A tyrosine on a strand of the target, a response regulator receiver protein, lies amid the loops and helices that form this binding site. An 88-residue minibinder meets the site mainly through its fourth helix.

Target sequence: MIDPDLVLVVEDSDEDVEAISRAIGRSHPQVRLEFLRSGAEVRSRLTAPGATLPGLMLLDLNMPGEGGLDVIKQVRAEPGLPALILVVFTSSEAQAEADACYAAGADSYIYKPVNFALFRTVLQQTLDYWRSRL

Starting binder: SEEQEAIDQAILAEWERQLREVRAEADGELAEIVDKLISLVRAGREGEFAEYAEEILSKLGEEWGPLGQYLFNVIIRLLDLYAHMAAQ

Backbone model:
């Protein structure tokens, strides 16, 4: 079952975890955040018996181990998994990487700003947009 | 430093080029938005760019097609660059 108030965040940076928590906690206090620190954990989390599925996934591409692009492909190829909203949120500036993410099935590719006020604005607008489509 | 300034200007020129790529595919209101963004970048009016960008980002959030998403990211990167340059 999809929980529209659950956002699953795949992010290994302590600084970004804290920043995302503060930004979303301010703009969307009803949203529950669950953090996975590795892309390797995503498949097991989403396919566990009785697992509550997130209304939205935020995925950083810059992680050790299994690359973020591979995570997108796994999620989209998983039999029986609904088409979850998958938003890439990354500091990568390469357009080729954005194109690859869309081709793999990402719903959105968002640049992660360094400026915190802008970081908050981007996250707020992203959540507003995608949550309205649930 | 002269070296950092040259790097910043090269990055700015690249993002202006990407605005022009959006413009080539845009029509209607989106084309008008992009024309104004290009004008402000060329004029070096960072404060006015930021004010206008803030206004239109919410509109782009309502009209999220692929071209709108691309423009959204270009605007965000320009704002981030301007904030970096101001901190110099």
């Amino acid at each position: 079952m999809i929980d529209p108030d659950l956002v699953l965040v795949v992010e290994d940076s302590d600084e970004d975890v804290e920043a995302i928590s503060r930004a979303i906690g301010r703009s969307h206090p009803q949203v529950r955040l669950e953090f996975l620190r590795s892309g390797a954990e995503v498949r097991s989390r989403l396919t566990a018996p009785g697992a509550t599925l997130p209304g939205l996934m935020l995925l950083d591409l810059n992680m050790p181990g299994e690359g973020g692009l591979d995570v997108i492909k796994q999620v989209r190829a998983e039999p029986g998994l609904p088409a979850l909203i998958l938003v890439v949120f990354t500091s990568s500036e390469a357009q080729a990487e954005a194109d690859a993410c869309y081709a793999a099935g990402a719903d959105s590719y968002i640049y992660k700003p360094v400026n915190f006020a802008l970081f908050r604005t981007v996250l707020q607008q992203t959540l507003d947009y995608w949550r309205s489509r649930l | 430093s002269e070296e950092q300034e040259a790097i910043d200007q090269a990055i700015l020129a690249e993002w202006e080029r990407q605005l022009r790529e959006v413009r080539a595919e845009a029509d209607g209101e989106l084309a008008e938005i992009v024309d104004k963004l290009i004008s402000l970048v060329r004029a070096g009016r960072e404060g006015e760019f930021a004010e206008y960008a803030e206004e239109i980002l919410s509109k782009l959030g309502e009209e999220w097609g692929p071209l709108g998403q691309y423009l959204f990211n270009v605007i965000i990167r320009l704002l981030d660059l301007y904030a970096h340059m101001a901190a110099q």

That tyrosine is Tyr111; every target residue discussed is numbered above 90, and lower numbers belong to the binder. All structures and outcomes here are computed, and none is confirmed by experiment. Each step mutates the working design, the best so far, and is compared with it.

F72A likely disfavors complex formation. Binder Phe72, on helix 4, rests against target Val122. The variant cannot be placed reliably, but removing the ring plausibly leaves a hydrophobic gap. Phenylalanine stays.

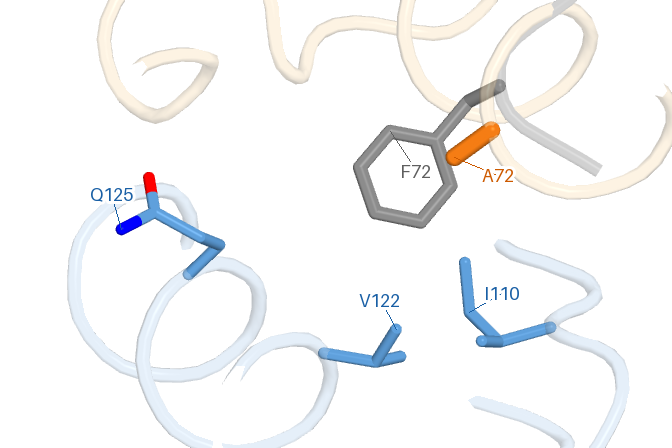
F72A near target Ile110, Val122 and Gln125, with the old side chain gray, the new one orange and target residues blue. Dashes in these pictures mark polar contacts in a single prediction; the text follows the consensus of the predictions, so the two can differ.

With D80E in place, predicted binding falls sharply. Asp80, on helix 4, hydrogen-bonds to target Tyr111 and the backbone of Val114 and Asn115. Glutamate keeps the charge, so its extra length may spoil the fit, although its modelled position is uncertain. Aspartate is retained.

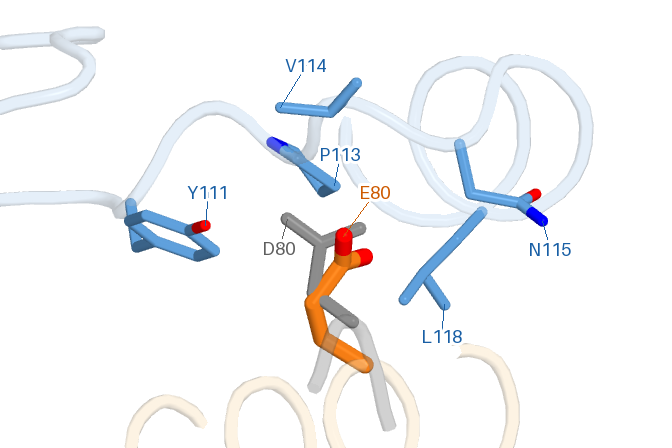
D80E beside target Tyr111, Pro113, Val114 and Asn115.

Relative to the working design, Y70R makes a better predicted binder. Tyrosine and arginine at this helix 4 position both merely graze target Gln95, so the contacts do not explain the gain. Arg70 is carried forward.

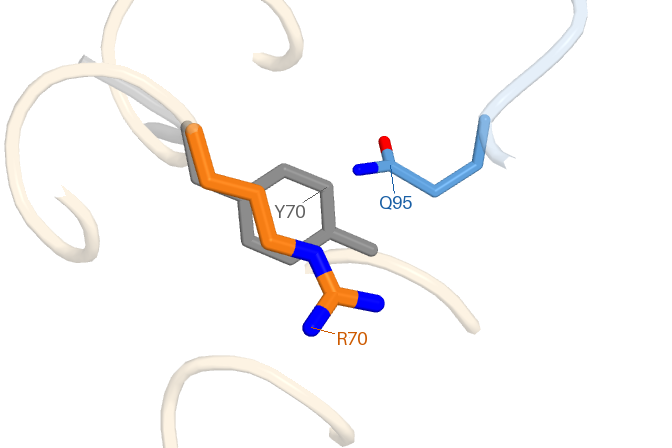
Y70R beside target Gln95.

Per the model, binding after N73W moves steeply downward. Asn73, on helix 4, hydrogen-bonds to the target's strand backbone at Tyr109 and Tyr111. No dependable arrangement emerges for tryptophan, whose bulky ring probably cannot reproduce the small amide's bonds. The mutation is dropped.

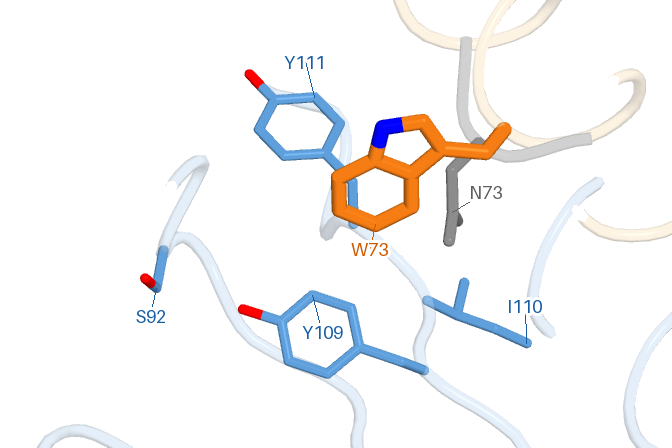
N73W near target Ser92, Tyr109, Ile110 and Tyr111.

When R77L is applied, predicted binding should persist about unchanged. Arg77, on helix 4, bonds to the backbone of target Ser92 and forms a salt bridge with Glu93. Leucine keeps only the packing against Glu93 and Tyr111, while binder Trp64 gains contact with Ile110 and Gln69 bonds to Tyr102, perhaps compensating. Arg77 stays.

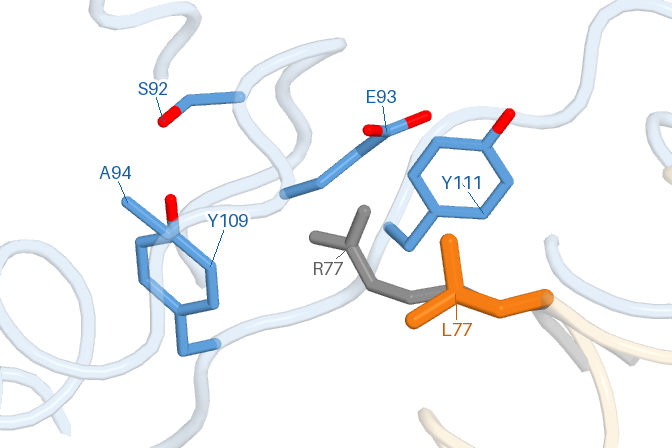
R77L near target Ser92, Glu93 and Tyr111.

Q69F/D80L likely disfavors complex formation strongly. On helix 4, Gln69 gives up its hydrogen bond to target Ser108, and Phe69 lies against Ile110, Val122, Gln125, Thr126 and Tyr129. Leu80 loses the aspartate's bonds, the binder shifts, and its Leu79 and Ala83 leave Leu118 and Asn115. The new packing apparently cannot cover these losses, and neither mutation is kept.

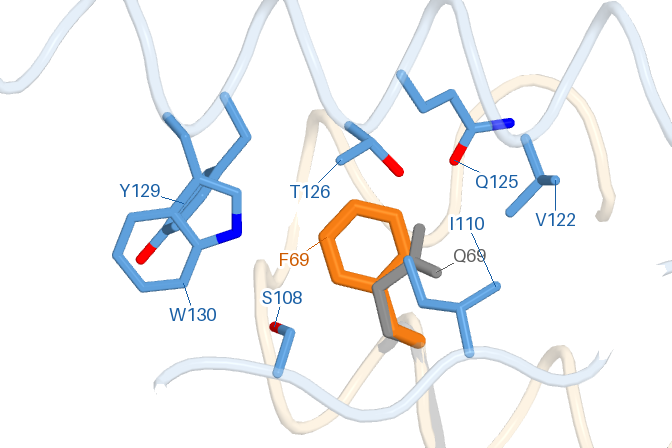
Q69F, with the old binder laid onto the new pose, near target Ser108, Ile110, Val122 and Tyr129.

With L57R in place, modelled binding falls. On helix 3, Leu57 only brushes target Gln125, whereas arginine settles against it. Binder Trp64 also reaches Ile110, and Gln69 bonds to Tyr102 and the Asp107 backbone. These added contacts leave the decline unexplained, and leucine remains.

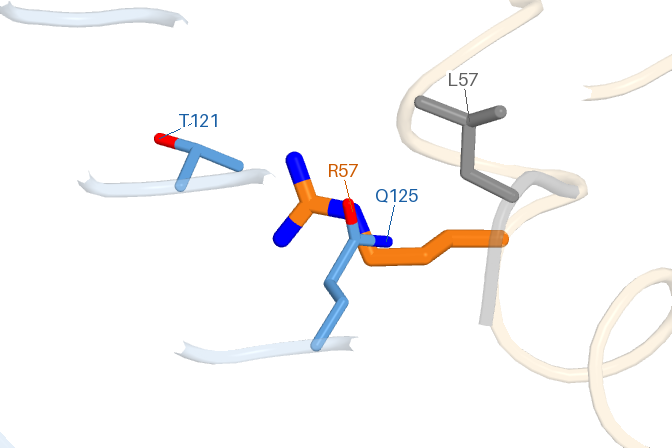
L57R beside target Thr121 and Gln125.

G61M yields a better predicted binder than the working design. Gly61, on helix 3, hardly reaches target Tyr129, but methionine lays a flexible nonpolar chain against it. That packing probably helps, and replacing glycine may also steady the helix. Met61 joins Arg70 in the working design.

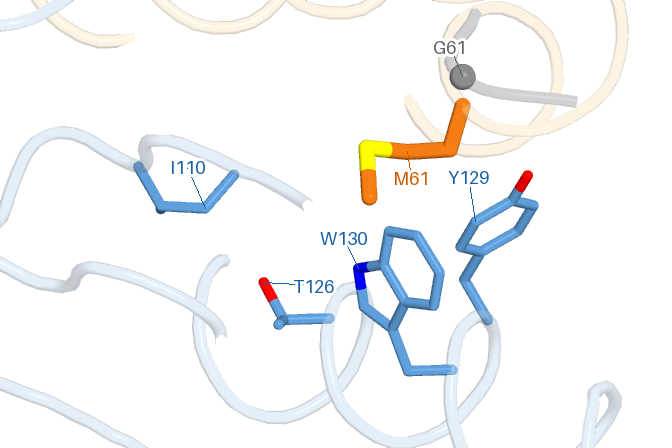
G61M near target Ile110, Thr126, Tyr129 and Trp130.

Computed binding after D80A moves far downward. Alanine loses the bonds to target Tyr111, Val114 and Asn115 and just skims Leu118, while binder Ala83 parts from Asn115. New contacts from binder Pro66, Gln69 and Arg70 do not make up the difference. Since shorter and longer side chains both fare badly, this loop seems to need aspartate's particular reach and chemistry. Asp80 stays.

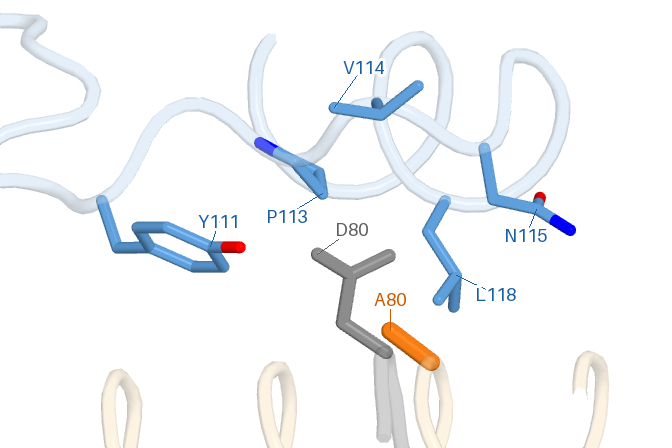
D80A beside target Tyr111, Val114, Asn115 and Leu118.

When E62L/N73Y is applied, binding is expected to weaken. Leu62, on helix 3, leans on target Tyr129 as glutamate does. Tyr73 covers Tyr109, Ile110 and Tyr111 but forfeits the strand hydrogen bonds, bonding instead to the Ser92 backbone, which binder Arg77 releases. That exchange is a plausible cause, though the two effects cannot be separated. Both mutations are discarded.

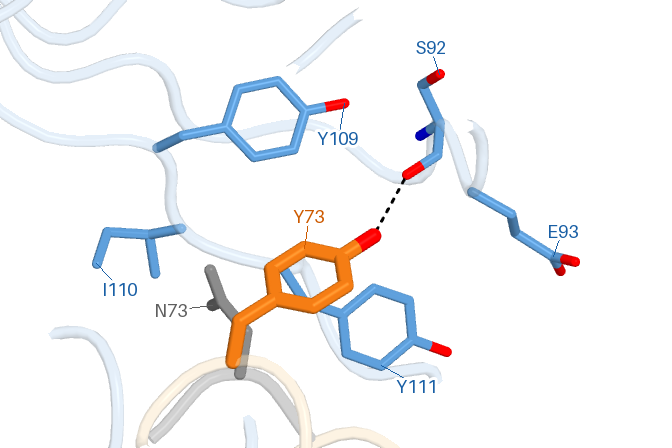
N73Y near target Ser92, Tyr109, Ile110 and Tyr111.

M61Y/R77W likely disfavors formation of the modelled complex. Tyr61 keeps the contact with target Tyr129, adds Ile110 and hydrogen-bonds to Thr126 and Trp130. Trp77 stays against Glu93 and Tyr111 but loses the Ser92 bond, and binder Trp15 closes on Glu93. The contacts do not reveal which mutation is costly, and neither is kept.

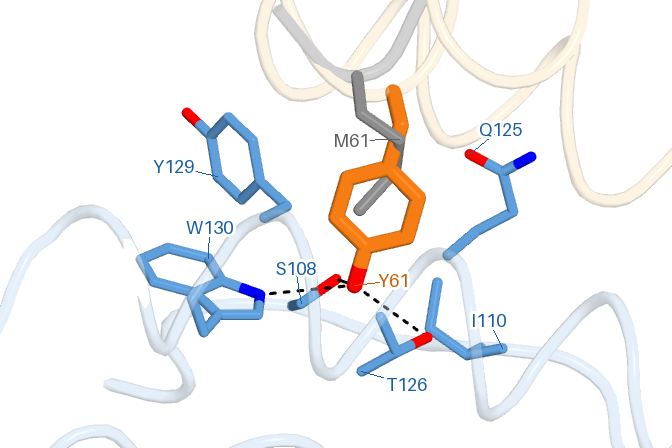
M61Y among target Ile110, Thr126, Tyr129 and Trp130.

With S58N in place, predicted binding stays roughly level. Both small polar side chains, on helix 3, make only glancing contact with target Gln125, suggesting a peripheral position. Serine remains.

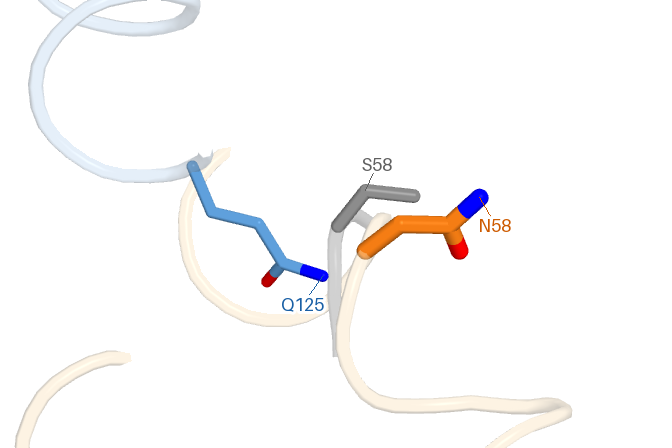
S58N beside target Gln125.

Relative to the working design, R70P makes a poorer predicted binder. Arginine's light touch on target Gln95 disappears, and proline finds no stable partner. Proline also lacks a backbone amide hydrogen and may distort helix 4. Arg70 is retained.

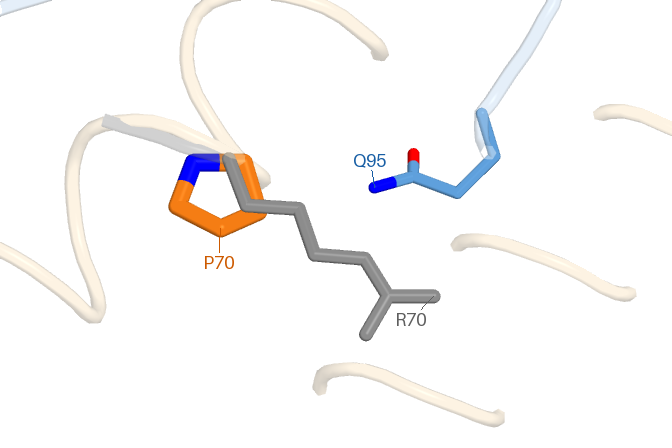
R70P beside target Gln95.

Per the model, binding after W15R/Q69V moves sharply upward. On helix 1, Trp15 scarcely meets target Glu93, whereas Arg15 forms a salt bridge with it. Val69 surrenders glutamine's bonds to Tyr102 and Ser108 and sits lightly by them, Tyr109 and Ile110. Binder Met61 gains Gln125 and Thr126, and Pro66 gains Tyr102, although Arg77 loses its Ser92 bond and Asp80 its packing against Tyr111. Charge pairing and closer seating may both contribute, but neither mutation is tested alone. Both are carried forward.

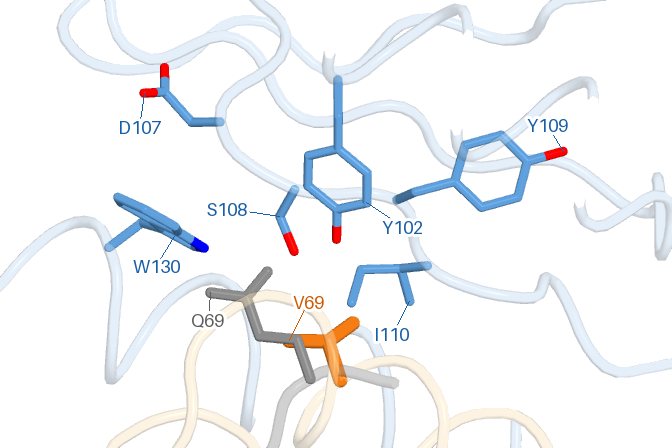
Q69V near target Tyr102, Ser108, Tyr109 and Ile110.

When F72S/I76Q is applied, binding is expected to weaken greatly. On helix 4, Phe72 and Ile76 share target Val122, and Ile76 also covers Tyr111 and Pro113. The variant has no trustworthy placement, but polar side chains presumably suit this hydrophobic patch poorly. The pair is rejected.

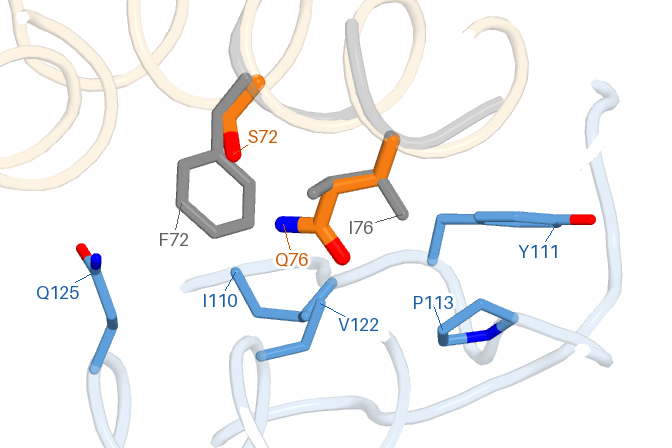
F72S/I76Q, with the variant laid onto the earlier design's pose, near target Tyr111, Pro113 and Val122.

M61W/F72L likely disfavors complex formation by a wide margin. Trp61 adds target Ile110 and Trp130 to methionine's partners, while Leu72 leaves Val122 and only grazes Ile110. Binder Pro66 and Arg70 lose Tyr102 and Gln95, though Arg77 gains a bond to the Glu93 backbone. Extra bulk at 61, the missing ring at 72, or both may be responsible. Neither mutation is kept.

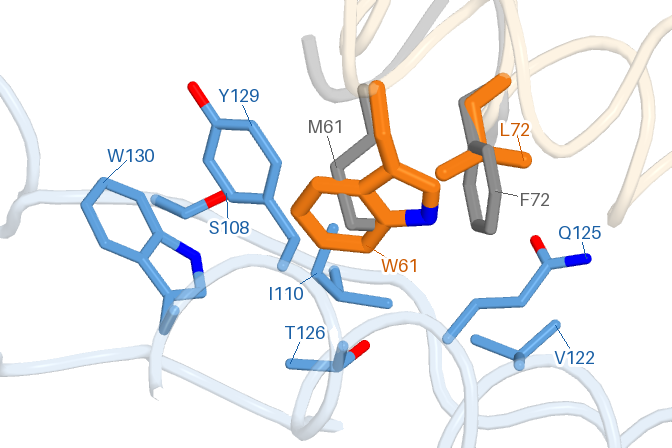
M61W/F72L near target Ile110, Val122, Tyr129 and Trp130.

The best design overall carries W15R/G61M/Q69V/Y70R and is predicted to bind far better than the start, with a confidently modelled interface.

Final binder: SEEQEAIDQAILAERERQLREVRAEADGELAEIVDKLISLVRAGREGEFAEYAEEILSKLMEEWGPLGVRLFNVIIRLLDLYAHMAAQ

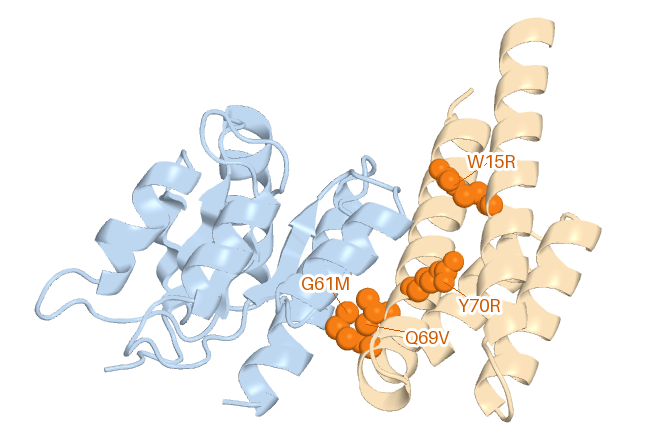
The final complex, with the target pale blue, the binder pale orange and side chains that differ from the start as orange spheres.

For this target, the predictions favor a fourth helix with short polar side chains that meet the target's backbone: Asn73 at the strand bearing Tyr109 and Tyr111, and Asp80 at the Val114 and Asn115 loop. Between them they favor hydrophobic cover for Val122 and Pro113, supplied by Phe72 and Ile76, although Ile76 is never varied alone.

Around this core, they favor methionine at binder position 61 against target Tyr129, arginine at 70 near Gln95, and Arg15 opposite Glu93 in combination with a compact Val69. They argue against replacing Asp80, shrinking Phe72, or placing an aromatic ring at 73, proline at 70 or arginine at 57. Large rings at 61, tried only alongside other mutations, also warrant caution, since those variants add contacts there yet lose predicted affinity.